Side-chain changes in a nanobody against an SP-RING-type domain

The target, a metazoan SP-RING-type domain-containing protein: KRWFQSNNDDSIQQTGILVSLKCPITFKRIQLPARGADCKHIQCFDLQSYLQLNCDRGTWRCPVCNNSAQLEGLEVDQYIWGILSGVNNNKMEVEEITIDPSANWKAHSRETDEEASLSSF

The starting nanobody: QVQLVESGGGLVQAGGSLRLSCAASGSISNVLIVGWYRQAPGKQRELVAAIIKKVRIVYADSVKGRFTLSRDNAKNTVYLQMNSLKPEDTAVYYCNVLTSNQYWGQGTQVTVSS

Here is the predicted structure of the unmutated complex.
């Protein structure tokens, strides 16, 4: 994965990228995470919401980066989908996660007692 | 109005197979996504597999390699072939079709006994 290369080449940072589990279209939990083929970000939008938005208007622009995100180029992010499945199945109230360069993830600091309980494992 | 009717559920031993069918009544145009969800007792409904218009078929990691989604356009029917079934696959399975609207079937029970 090359996502961490584009942020800040000069310094070794705290090495996670913050990613929202909420769709930028609906502000609700993403159900099926997607991006366009030309998108240069980890952040996903919800595929169902994106398709419904565009079947009425037909602009086909990514709600995160505004690049063209045509139907034929859409990609489902299997990694984020797995994270969402785990979060949903455990009824975690996680809205954001941090992803490190090794593709490990953790809930972004704090929300609920349930989140704290799960993150200690 | 479109009606979705699931069939093919039932009781099966672990390691067995079932084939679910979802038949649509009436004319459906501009289908964006068609697929299967499942809901086990006490759990949220989760997507299992979906056909995304002209893009691809996607599967949840928990079923990839074991389940196969296919479509027969002449019969307006979508199939979910479920192989190597596990007790964890026990759930009510729902057919879902997304157009400008969203349509759900009534659900069919799949029970996998150990």

The site includes the target's helical residues Leu47, Gln48, Leu51, Gln52, Cys55, Leu71, Glu72, Gln78 and Trp81, strand residues Leu74 to Val76, and loop residues Leu32 and Asp56. The binder meets it with its CDR loops and part of its framework. Numbering is sequential along each chain and follows no antibody scheme. All structures and binding effects here are computed, and none is measured.

Round 1. What does N101D do in the binder's CDR3? Prediction: the ranking is about the same. Asparagine and aspartate both only graze target Gln52, so the new charge probably has little to act on. The starting sequence remains the working design.

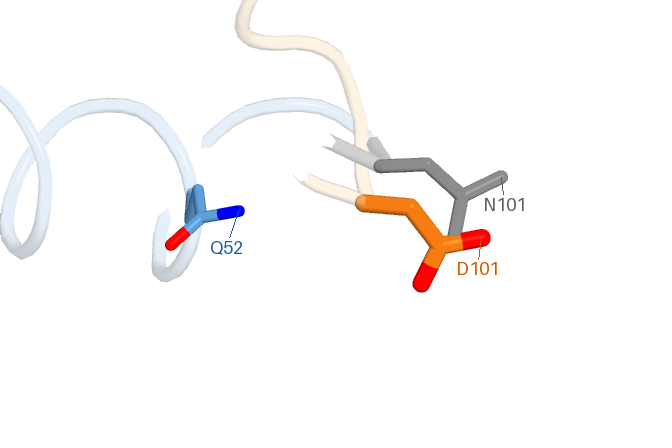
N101D beside target Gln52, with the old side chain gray, the new one orange and target residues blue. Each close-up shows one of several predicted models, with close polar atoms joined by dashes; the text follows the consensus of the predictions, so the two can differ.

Round 2. How does L98I, also in CDR3, fare? Prediction: it ranks far worse and is dropped. Leu98 rests against target Gln48 and Gln52, whereas the isoleucine variant cannot be placed reliably. Branching nearer the backbone may spoil the fit, but there are no dependable contacts to confirm this.

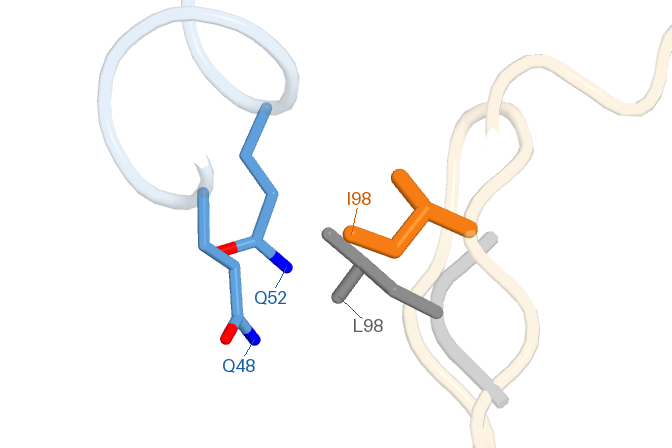
L98I with target Gln48 and Gln52.

Round 3. What follows from Y59L in CDR2? Prediction: the modelled interaction gets weaker, so Tyr59 stays. Either residue hydrogen-bonds to target Gln78 through its backbone, and the contacts leave the loss unexplained.

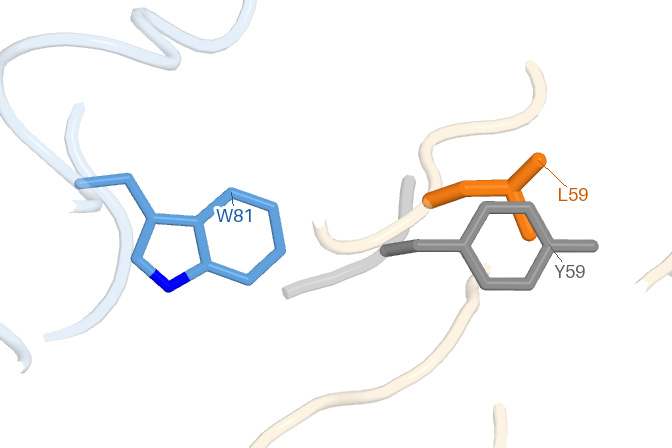
Y59L with target Trp81.

Round 4. What about I33F in CDR1? Prediction: this variant ranks better and becomes the working design. Isoleucine lies against target Leu47 and Leu51. Phenylalanine keeps both and also reaches target Leu32 and Gln48, suggesting that its broad ring covers this largely nonpolar patch more fully.

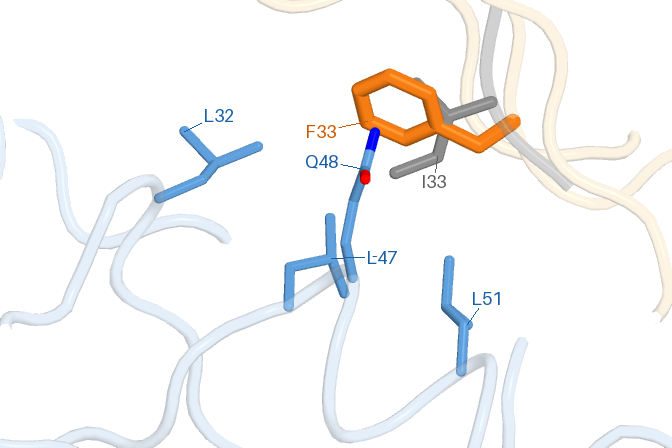
I33F among target Leu32, Leu47, Gln48 and Leu51.

Round 5. How does F33T compare at the same position? Prediction: the calculation disfavors it, and Phe33 is kept. Threonine hydrogen-bonds to target Gln48 but gives up the ring's leucine contacts. Hydrogen bonds from binder Tyr59 to target Gln78 and from binder Gln102 to target Gln48 also disappear. The new polar contact seems poor compensation.

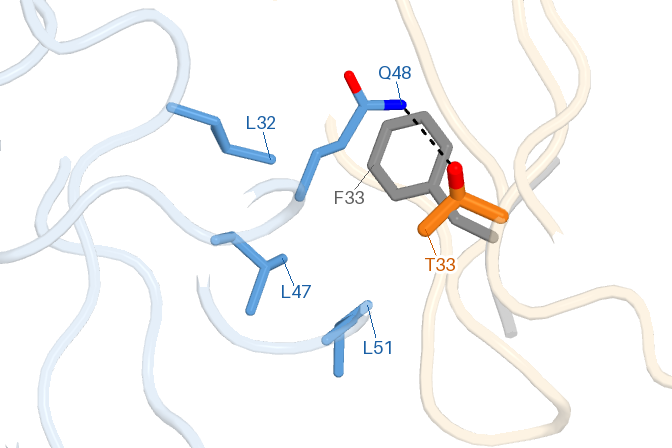
F33T among target Leu32, Leu47, Gln48 and Leu51.

Round 6. What happens with K53G in CDR2? Prediction: the modelled interaction gets stronger, and Gly53 joins Phe33 in the working design. Lysine presses against target Leu71, which glycine merely brushes. Less contact does not itself explain a gain; perhaps the loop settles more easily without a long, charged side chain beside a leucine.

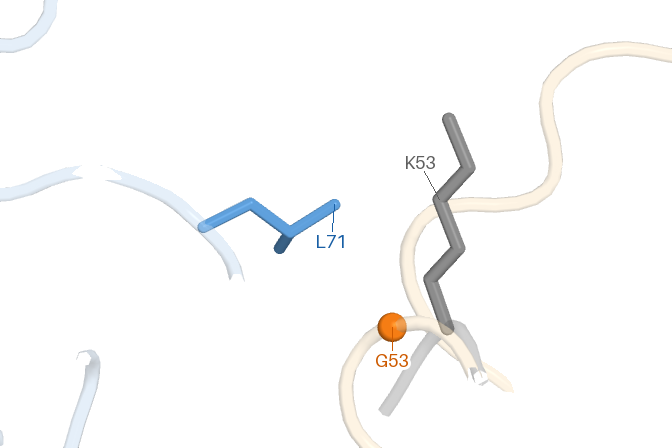
K53G beside target Leu71.

Round 7. Does R56K in CDR2 make a difference? Prediction: the ranking holds about level, and Arg56 stays. Arginine hydrogen-bonds to the backbone of target Leu74, while lysine simply lies against that residue. With the positive charge retained, this particular bond appears dispensable.

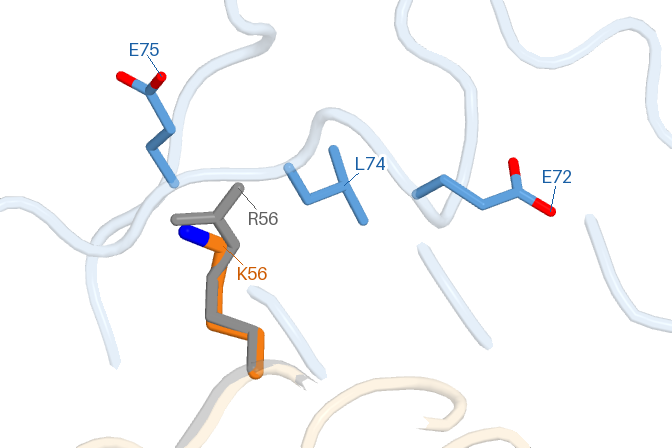
R56K near target Glu72, Leu74 and Glu75.

Round 8. Where does S100R in CDR3 leave the design? Prediction: about where it was, so Ser100 remains. Serine skims target Cys55 and Asp56, while arginine leans on Asp56 and forms a salt bridge with it. Binder Gln44 also gains contact with target Asn88, and binder Leu98 with target Gln48. The salt bridge may only repay the cost of shedding water from its charges.

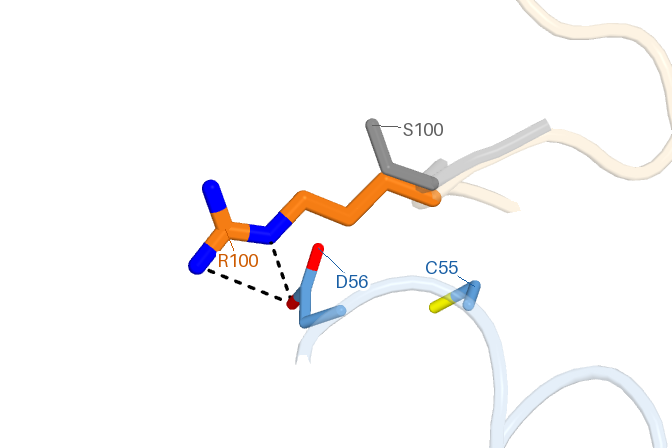
S100R with target Cys55 and Asp56.

Round 9. What comes of L98W in CDR3? Prediction: it ranks lower and is set aside. In the working design, Leu98 sits against target Leu51 and Gln52, and tryptophan adds target Gln48. Binder Leu32 picks up target Leu71, but binder Phe33 loses its contact with target Gln48. The bulky ring may gain its place at a neighbor's expense.

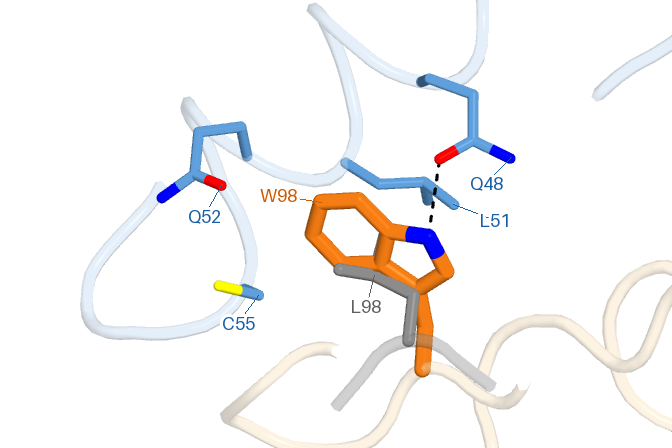
L98W among target Gln48, Leu51, Gln52 and Cys55.

Round 10. What is the effect of V55T in CDR2? Prediction: there is no clear shift, and Val55 stays. Valine has no consistent target partner, and threonine only brushes target Glu72. Hydrogen bonds appear from the backbone of binder Lys54 to target Glu72 and from binder Gln102 to target Gln52, without evident benefit.

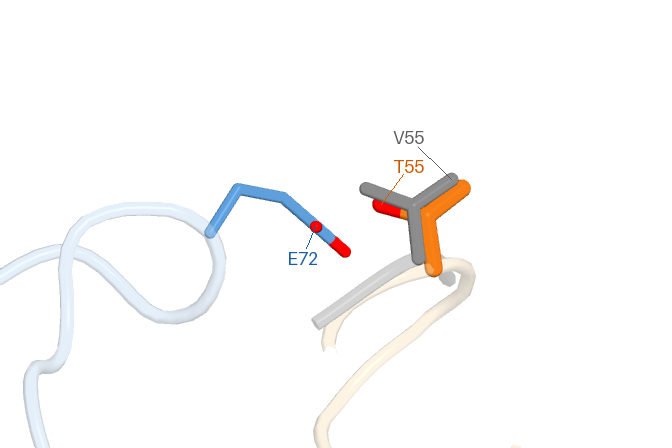
V55T beside target Glu72.

Round 11. How does S100L fare in CDR3? Prediction: the calculation rates it much like the working design, which keeps Ser100. Leucine turns serine's glancing contact with target Cys55 and Asp56 into closer packing. Since arginine also makes little difference, this position probably contributes little.

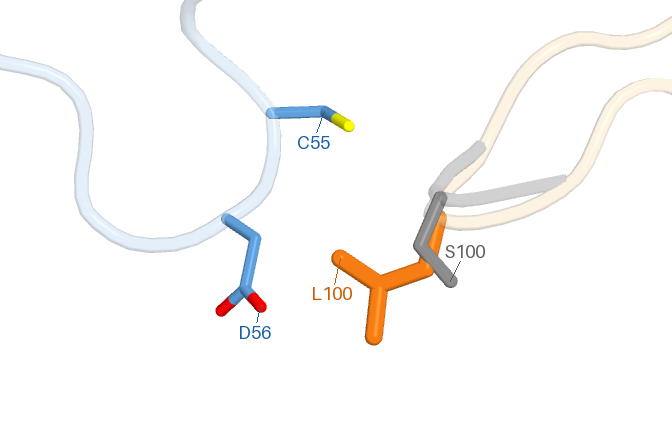
S100L with target Cys55 and Asp56.

Round 12. What does G53E do in CDR2? Prediction: the variant is predicted to bind more weakly, so Gly53 is retained. Glutamate lies against target Leu71, which glycine hardly meets, and brings a negative charge close to target Glu72. Repulsion may contribute, but positively charged lysine also trails glycine, so size or backbone freedom may matter too.

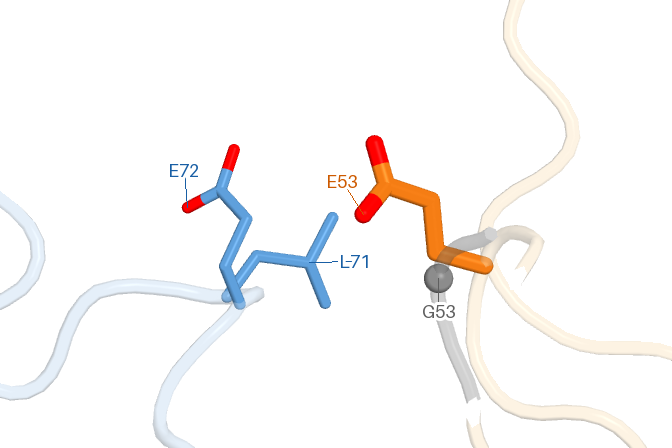
G53E with target Leu71 and Glu72.

Round 13. What if F33I restores the original CDR1 residue, now alongside Gly53? Prediction: it ranks far lower, and Phe33 stays. Isoleucine keeps target Leu47 and Leu51 but misses the ring's contact with target Gln48. Binder Leu32 also loses target Cys55, and binder Asp61 its hydrogen bond to target Gln78. The ring may help seat the wider interface.

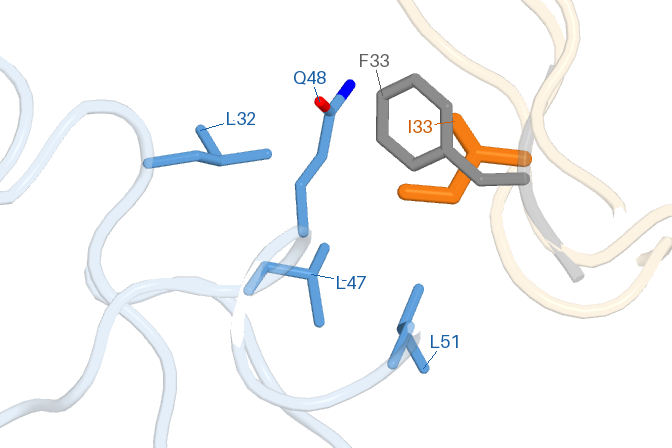
F33I among target Leu32, Leu47, Gln48 and Leu51.

Round 14. How does L98I behave with Phe33 and Gly53 in place? Prediction: the modelled interaction gets weaker, and Leu98 is kept. Isoleucine retains target Leu51 but trades target Gln52 for Gln48, which binder Phe33 loses, as it does with tryptophan at 98. New contact between binder Leu32 and target Leu71, and a backbone hydrogen bond from binder Lys54 to target Glu72, apparently do not compensate.

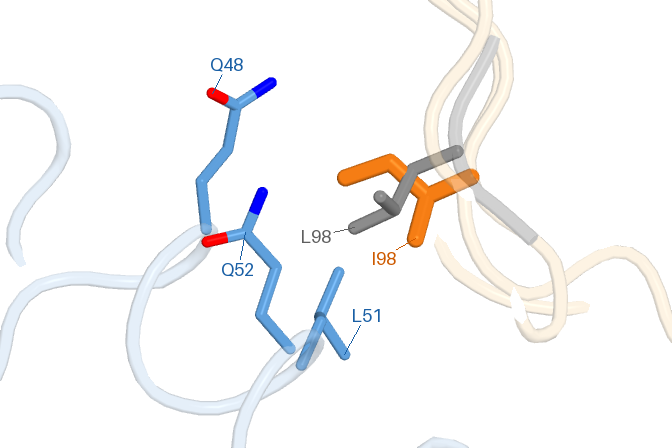
L98I among target Gln48, Leu51 and Gln52.

Round 15. What follows from F33D in CDR1? Prediction: the calculation strongly disfavors it, and it is discarded. Phenylalanine covers target Leu47, Gln48 and Leu51, while the aspartate variant has no trustworthy placement. A short, charged side chain would plausibly lose that coverage and be costly to bury among leucines.

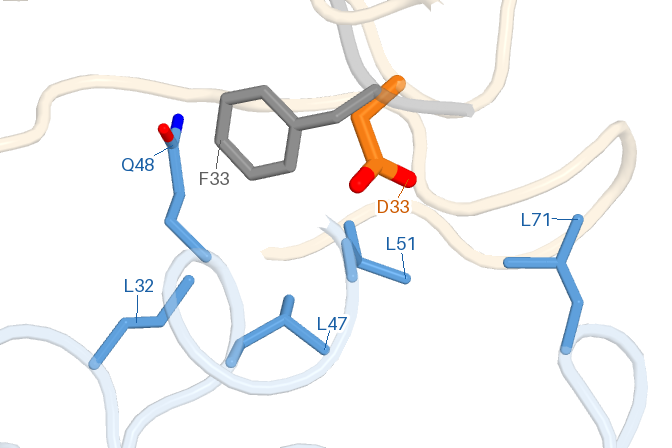
F33D laid onto the earlier design's pose, with target Leu32, Leu47, Gln48, Leu51 and Leu71.

Round 16. What about I52T in CDR2? Prediction: it ranks far worse, leaving Ile52 in place. Isoleucine nestles against target Leu47, which threonine scarcely reaches, and binder Gln102 loses its hydrogen bond to target Gln48. Threonine has similar branching, so the missing nonpolar bulk is the likely cause.

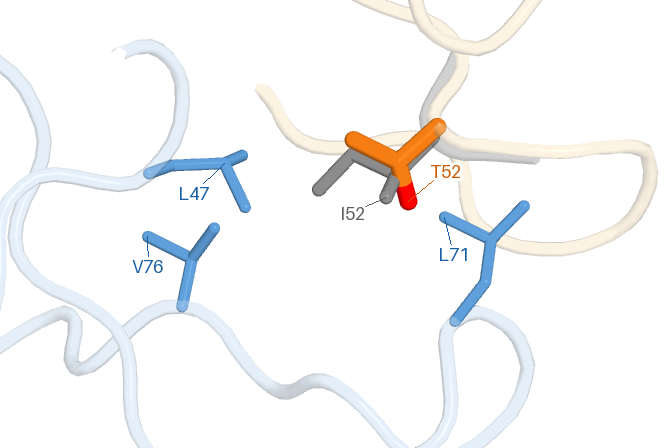
I52T with target Leu47, Leu71 and Val76.

Round 17. And how does I52S compare? Prediction: the modelled interaction gets much weaker, and Ile52 stays. Serine replaces isoleucine's close contact with target Leu47 with faint contacts to that residue and target Leu71. Hydrogen bonds from binder Asp61 to target Gln78 and from binder Gln102 to target Gln48 are lost. As with threonine, a small polar group seems to leave this spot underfilled.

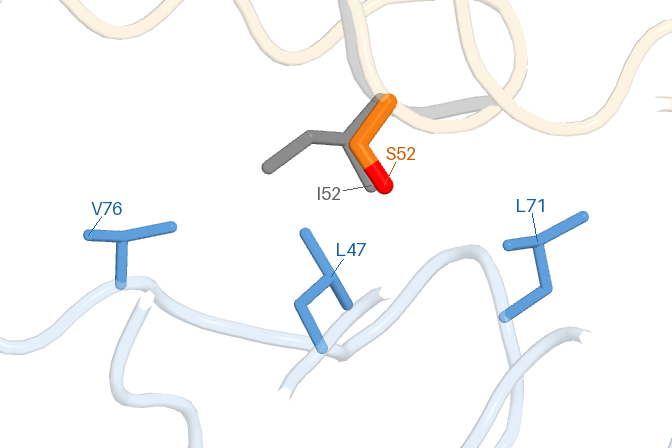
I52S with target Leu47, Leu71 and Val76.

The best design overall carries I33F and K53G. It ranks far better than the start, and its interface is predicted with confidence.

Its sequence: QVQLVESGGGLVQAGGSLRLSCAASGSISNVLFVGWYRQAPGKQRELVAAIIGKVRIVYADSVKGRFTLSRDNAKNTVYLQMNSLKPEDTAVYYCNVLTSNQYWGQGTQVTVSS

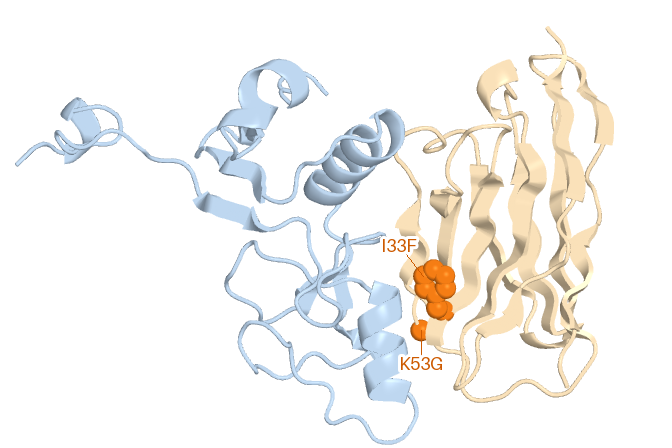
The final complex, with the target pale blue, the binder pale orange and side chains that differ from the start as orange spheres.

What does this target want from a binder? The predictions favor well-fitted nonpolar side chains over target Leu47 and Leu51: phenylalanine at binder position 33, isoleucine at 52 and leucine at 98. They also favor glycine at 53, and tyrosine over leucine at 59.

Other modelled contacts are never varied directly. Binder Leu32 meets target Leu51 and Cys55, while binder Leu47, Val58 and Ala60 cover target Trp81. Binder Tyr37, Asn96 and Gln102 hydrogen-bond to target Gln48, and binder Asp61 to target Gln78.

The predictions disfavor smaller or polar replacements at binder positions 33 and 52, isoleucine or tryptophan at 98, and long, charged side chains at 53. They are largely indifferent to the changes tried at 55, 56, 100 and 101, even those that add a salt bridge or hydrogen bonds.